# Shaping a minibinder against a RusA family nuclease

The starting design was a 74-residue minibinder that lay against its target with a helix and three strands. The target was a RusA family crossover junction endodeoxyribonuclease from Alphaproteobacteria. All structures and binding effects described here were computed, and none was measured.

Target sequence: MRKPDRYRFDDVRKPDFEFCVSGRPVSAQAKNRLALQSWKRQVGAAAIAAWPGGRDMLRSDLRLHVTHYAERRIADRDNLLKPIQDALQGIVYRDDGQIVDTACNWRNINGSFTVRHVFLSVAVSFSIGVEFLHVRVWTGTGEGDLG

Starting binder sequence: EYTEEELDKILRPFIKDHFDEFKKEFKKAGKKAVGSVSIIVELKKKKHFVELTLKKVKGEPKELTMSRKEIPEN

The binder's third strand ran alongside a target strand, with binder L64, M66 and R68 pairing backbone to backbone with target V115, F113 and G111. Next to this pairing, binder L11, I15 and F19, all on the first helix, rested on a target helix bearing L120, V124 and I128. Binder V41, L43, V50 and L54, on the other strands, reached the two ends of that target helix.

Each trial mutated the running best, initially the starting design, and was compared with it.

## Trial 1: Positions 15 and 39

The binder received I to L at position 15 and I to R at position 39. I15, on the first helix, had packed against target V124 and I128, while I39, on the first strand, had only grazed target S127.

The pair was predicted to weaken binding and was dropped. Neither new residue held a steady contact. Binder E63 gained target R116, but binder V41 lost target S127 and I128, and binder P61 lost target H117. Either leucine's different branching or arginine's charge could have disturbed the packing.

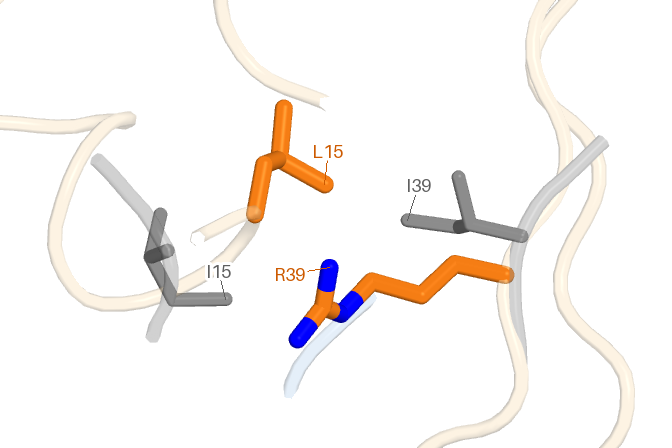
I to L at position 15 and I to R at position 39, with no target residue near enough to draw; close-ups show old side chains in gray, new ones in orange and target residues in blue. Only one of the repeated predictions is pictured each time, with dashes for its possible hydrogen bonds; only those that persist from model to model count as bonds in the text.

## Trial 2: Position 54

L to K at position 54 altered the binder's second strand, where leucine had packed against target V118.

The result was a large predicted loss, and leucine stayed. The variant had no reliable placement on the target. A charged amine is a poor partner for valine, so the mutation probably spoiled a hydrophobic contact.

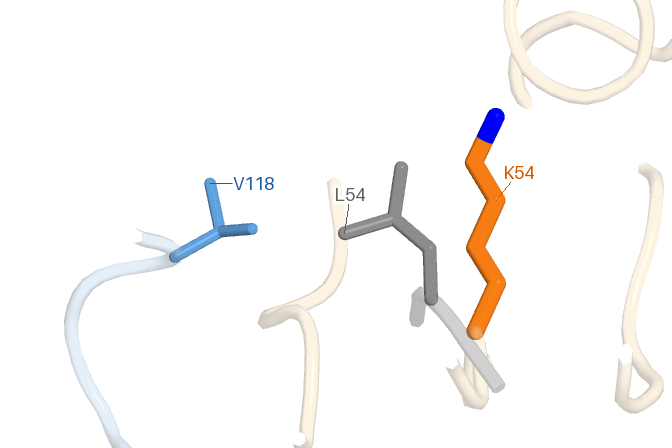
L to K at position 54, shown with target V118.

## Trial 3: Positions 62 and 67

This trial combined K to I at position 62 with S to P at position 67. Binder K62, in a loop, had brushed target V115 through V118, and binder S67, in the third strand, had rested on target S112.

The modelled interaction got much weaker, with no dependable pose, and both mutations were discarded. Proline lacks a backbone NH and tends to distort strands, making it a plausible cause, although the isoleucine may also have contributed.

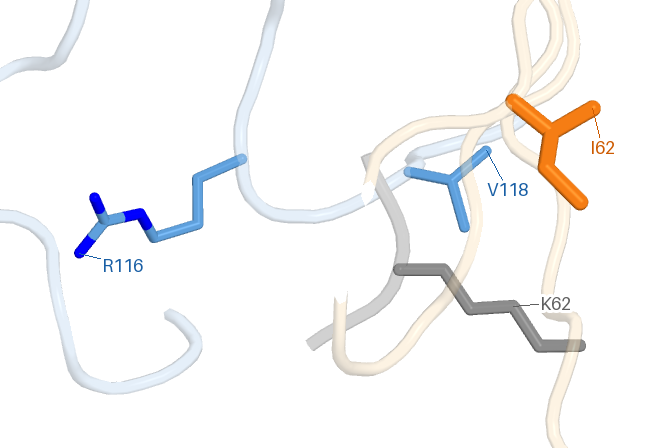
K to I at position 62, shown with target R116 and V118.

## Trial 4: Position 15

I to Y at position 15 put an aromatic ring where the binder's isoleucine had met target V124 and I128.

This brought a predicted loss and was not kept. Y15 found no steady partner, binder L11 came away from target I128, and binder V41 left target S127. Since leucine had also lost contact here in trial 1, the site appeared to suit isoleucine's particular shape.

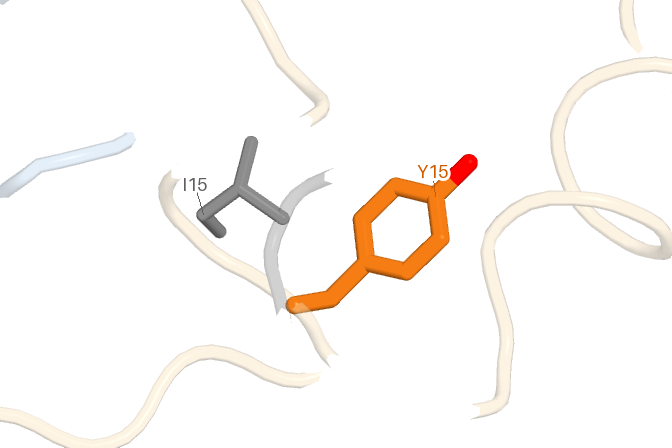
I to Y at position 15, with no target residue near enough to draw.

## Trial 5: Positions 15 and 68

I to L at position 15 returned, this time with R to L at position 68. Binder I15 had touched target V124 and I128. Binder R68, besides pairing with target G111, had hydrogen-bonded to target N110 and the backbone of F126, S127 and I128, and had packed on F126 and G129.

Predicted binding fell sharply, and the running best stood. No trustworthy pose emerged. Leucine's side chain cannot donate hydrogen bonds as arginine's does, a likely cost, but the two mutations' effects could not be separated.

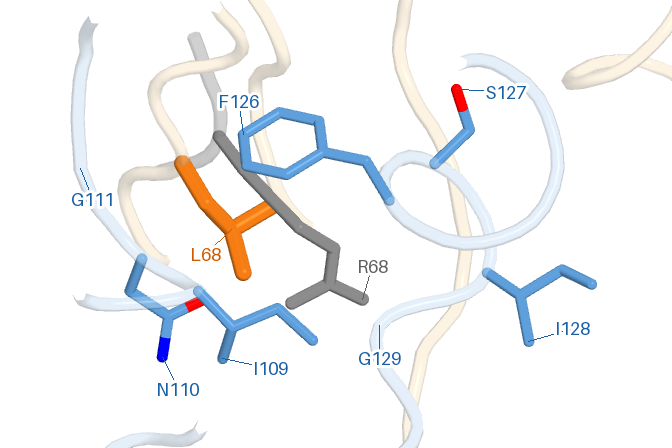
R to L at position 68, shown with target I109 to G111 and F126 to G129.

## Trial 6: Position 66

The mutation was M to K at position 66, in the binder's third strand. Methionine had paired with the backbone of target F113 and laid its side chain against target V122 and F126.

The change was predicted to weaken binding greatly and was set aside. The complex could not be modelled with confidence. Lysine is long and flexible like methionine, but burying its charge among these nonpolar residues would probably be costly.

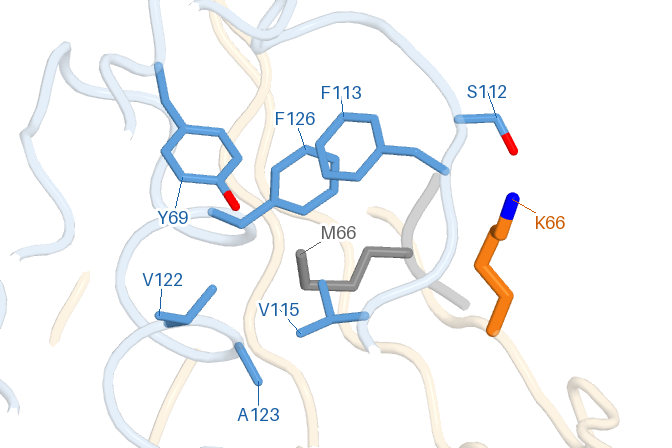
M to K at position 66, shown with target residues including Y69, F113, V122 and F126.

## Trial 7: Positions 37 and 62

V to T at position 37 was paired with K to A at position 62. Binder V37, in the first strand, had no steady target contact, and binder K62 had only skimmed target V115 through V118.

The modelled interaction got stronger, and this variant became the running best. T37 still had no steady partner, but A62 formed a backbone hydrogen bond with target H117. Binder I15, F19 and V50 gained target L120, V118 and F126, respectively, while binder V41 lost target S127 and I128 and binder L43 lost target G129.

Removing a long, positive side chain near target R116 may have let the loop settle and extend the strand pairing. Neither mutation was tested alone, however, so neither could take the credit.

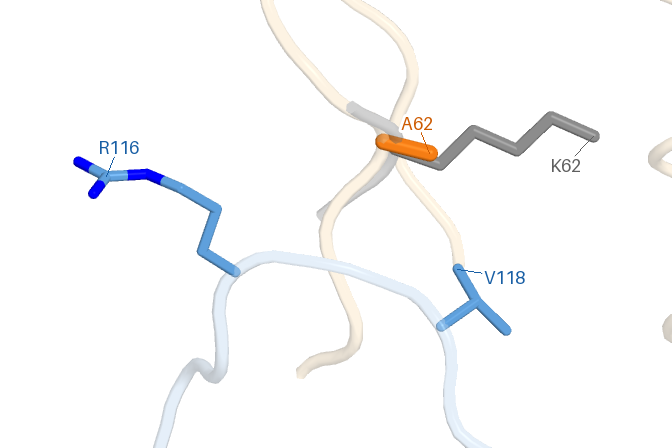
K to A at position 62, shown with target R116 and V118.

## Trial 8: Positions 62 and 67

Next came A to T at position 62 and S to Q at position 67. Binder A62 had bonded to the backbone of target H117, and binder S67 had packed on target S112.

A large predicted loss followed, with no reliable pose, so the running best was retained. Threonine, like the isoleucine of trial 3, branches close to the backbone and might have hindered the loop. Both trials also replaced S67, though, leaving the responsible position uncertain.

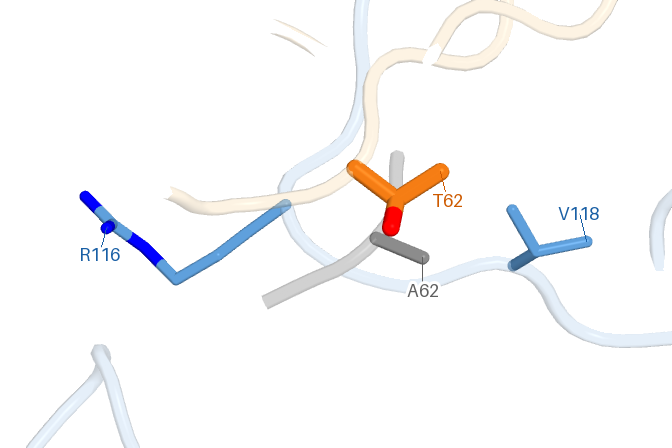
A to T at position 62, shown with target R116 and V118.

## Trial 9: Position 8

D to A at position 8 shortened a side chain on the binder's first helix that had made only glancing contact with target V124 and I128.

The modelled interaction became far weaker, and aspartate was kept. The variant had no convincing pose. Such light contacts did not explain so large an effect.

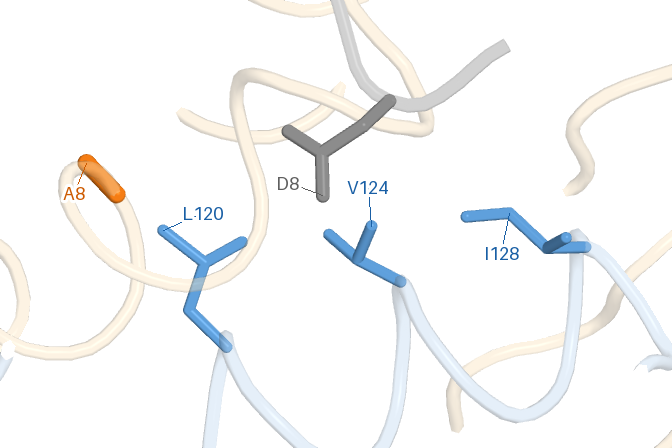
D to A at position 8, shown with target L120, V124 and I128.

## Trial 10: Positions 53 and 66

T to L at position 53 accompanied M to K at position 66. Binder T53, on the second strand, had no steady target contact, whereas binder M66 had paired with target F113 and packed on V122 and F126.

Together they were predicted to weaken binding severely, and neither was carried forward. Again no dependable pose was found. The lysine had done as much alone in trial 6, so it was the likely cause, and little was learned about position 53.

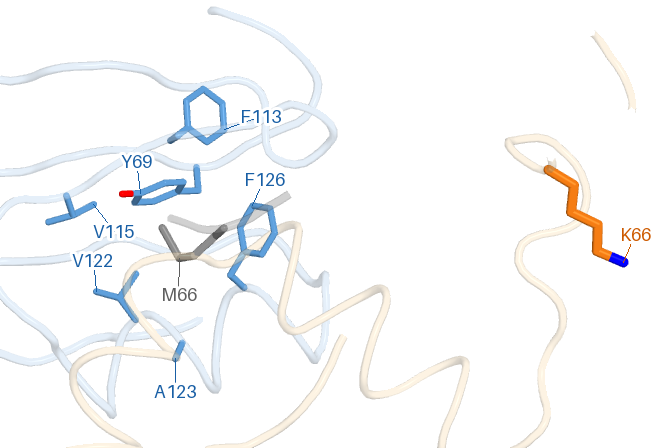
M to K at position 66, shown with target residues including Y69, F113, V122 and F126.

## Trial 11: Position 18

H to F at position 18 changed a residue of the binder's first helix that had no steady contact with the target.

This gave a predicted gain, and F18 joined T37 and A62 in the running best. The phenylalanine made no steady target contact either. Elsewhere, binder R68 gained a hydrogen bond to the backbone of target I128 and packing on G129, while giving up a bond to the backbone of target I109 and packing on N110. Binder V50 lost target F126.

These shifts did not clearly explain the gain. The more hydrophobic ring may have steadied the binder's own fold.

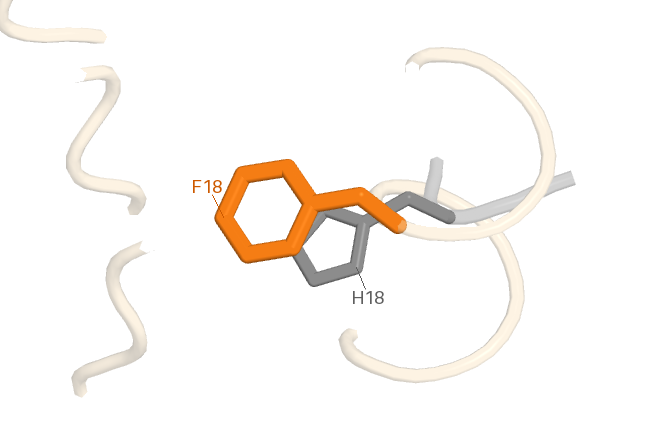
H to F at position 18, with no target residue near enough to draw.

## Trial 12: Position 68

R to K at position 68 exchanged one positive side chain for another. Binder R68 had packed on target I109, F126 and G129, paired with G111, and hydrogen-bonded to N110 and the backbone of F126 through I128.

Predicted binding was essentially unchanged, and arginine stayed. K68 bonded to the backbone of target I109 and F126 and packed on F126, which binder V50 also regained. The end of a helix exposes backbone carbonyls, and a long, positive hydrogen-bond donor of either kind seemed to suit them.

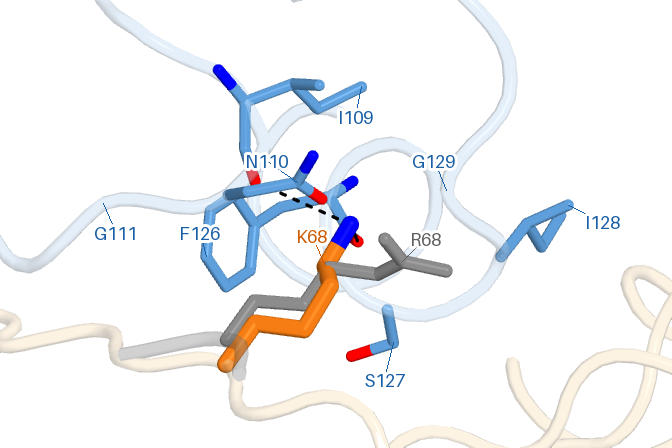
R to K at position 68, shown with target I109 to G111 and F126 to G129.

## Trial 13: Position 68

R to W at position 68 replaced the binder arginine that had bonded to target N110 and the end of the target helix.

The modelled interaction got weaker, so tryptophan was not adopted. W68 kept the backbone pairing with target G111 and packed on N110, F126 and G129, but lost arginine's other hydrogen bonds. Binder H48 picked up bonds to the backbone of target S127 and I128, and binder V50 met target F126. These additions apparently could not replace a positive group at the helix end.

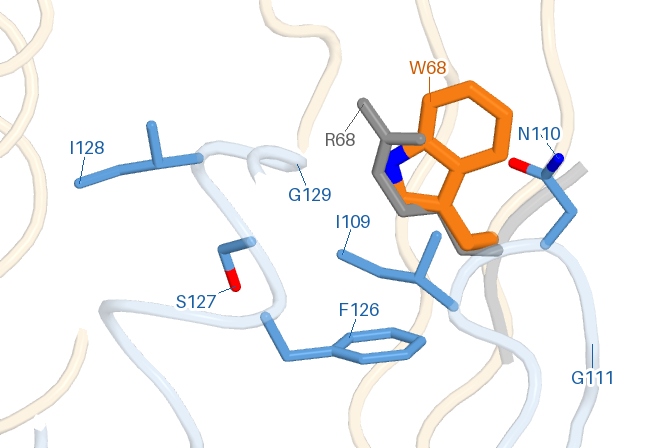
R to W at position 68, shown with target I109 to G111 and F126 to G129.

## Trial 14: Positions 41 and 68

V to F at position 41 was tried with R to T at position 68. Binder V41, on the first strand, had by now only a faint touch on target S127 and I128, while binder R68 had bridged target N110 and the helix end.

The outcome was a predicted loss, and the pair was left behind. F41 packed on target S127 and I128, and binder L64 gained target V118. T68 touched target N110 and F126 but made no hydrogen bonds to the target, and binder E70 came near the like-charged target E71. Threonine was probably too short to do arginine's job, although its effect was not isolated.

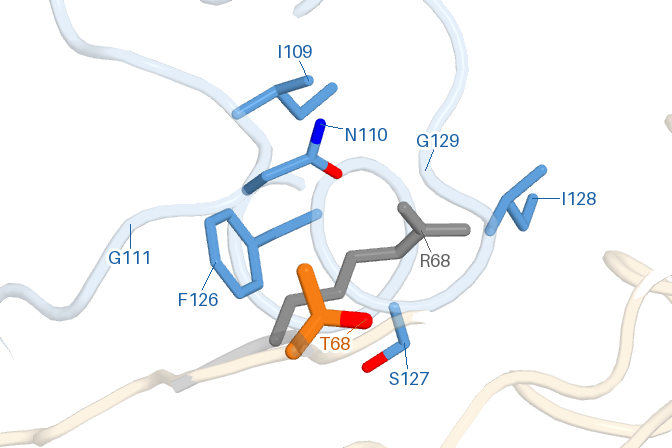
R to T at position 68, shown with target I109 to G111 and F126 to G129.

## Trial 15: Positions 64 and 68

L to I at position 64 and R to Y at position 68 both altered the binder's third strand. L64 had paired with the backbone of target V115, and R68 had bonded to target N110, G111 and the helix end.

Binding was predicted to weaken drastically, and neither mutation was kept. No credible pose remained. The result fitted a preference for positive charge at position 68, but isoleucine's branching could also have disturbed the strand's fit.

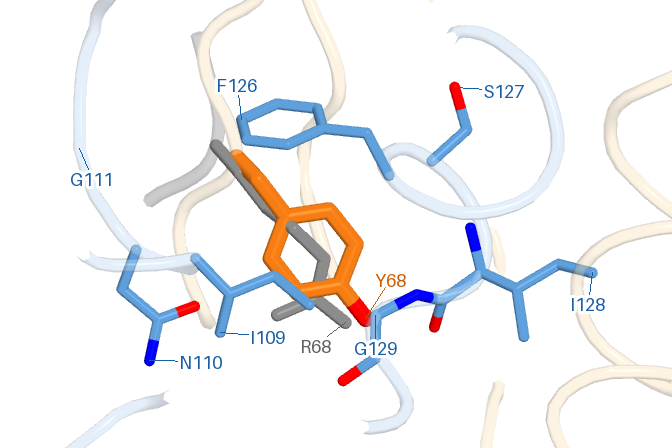
R to Y at position 68, shown with target I109 to G111 and F126 to G129.

## Trial 16: Positions 41 and 63

V to F at position 41 was combined with E to Q at position 63. Binder V41 had lightly touched target S127 and I128, and binder E63, in the third strand, had packed on target T114.

The modelled interaction held about level, and the running best did not change. F41 again packed on target S127 and I128, and Q63 kept target T114. Binder E70 gained target N110 but approached the negative target E71, while binder R68 lost its bond to target I128. Gains and costs may have cancelled. The tolerance of F41 here also pointed toward T68 as the problem in trial 14.

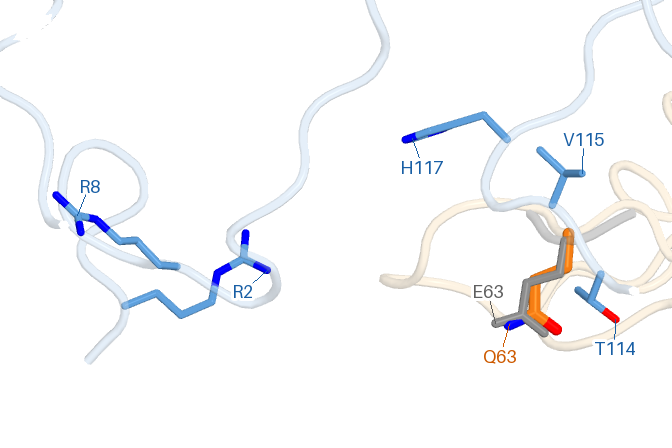
E to Q at position 63, shown with target R2, R8, T114, V115 and H117.

## Trial 17: Position 32

K to E at position 32 reversed a charge on the binder's first strand, at a site with no steady target contact.

There was no appreciable predicted change, and lysine was retained. E32 also lacked a steady partner, although binder R12 gained a hydrogen bond to target S121. Charge at this position probably mattered little because it lay outside the interface.

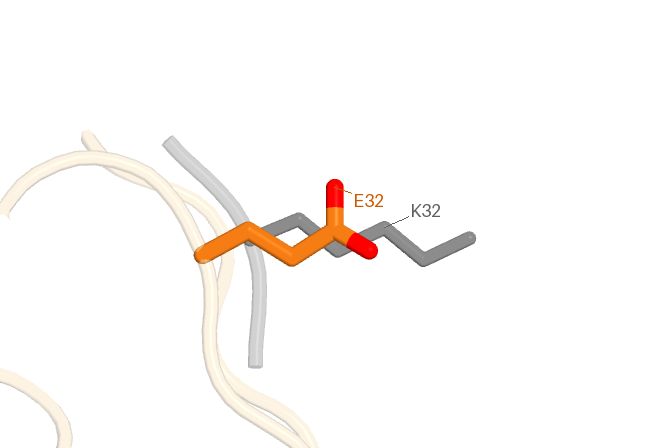
K to E at position 32, with no target residue near enough to draw.

## The final design and what the target wants

The overall best came from trial 11 and carried H to F at position 18, V to T at position 37 and K to A at position 62. It showed a large predicted gain over the start, with a confidently modelled interface.

Final binder sequence: EYTEEELDKILRPFIKDFFDEFKKEFKKAGKKAVGSTSIIVELKKKKHFVELTLKKVKGEPAELTMSRKEIPEN

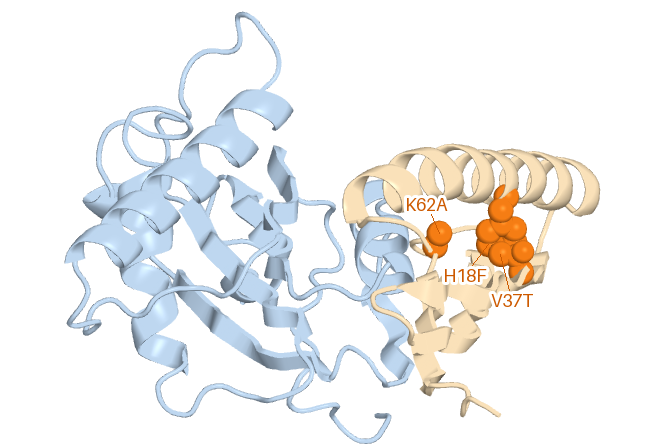
The whole final complex, with the target in pale blue, the binder in pale orange and side chains that differ from the start as orange spheres.

The predictions favored a binder strand that paired with the target's backbone, joining binder A62, L64, M66 and R68 to target H117, V115, F113 and G111. Along it, position 66 called for a nonpolar side chain, with methionine resting on target Y69, V122 and F126. Position 68 called for a long, positive donor, arginine or lysine, at the end of the target helix. Small residues at binder positions 62 and 67 were the safer choice, though they were changed only alongside other mutations.

The predictions also favored hydrophobic cover over the neighboring target surface: binder I15 on target L120, A123 and V124, binder F19 on target V118, L120 and A123, and binder L54 on target V118. Binder D8, which ended up against target I128, was worth keeping, and phenylalanine was preferred to histidine at position 18, both for reasons the contacts left unclear.

The changes to avoid, by these predictions, were lysine at binder position 54 or 66, tyrosine and probably leucine at 15, alanine at 8, and uncharged replacements at 68.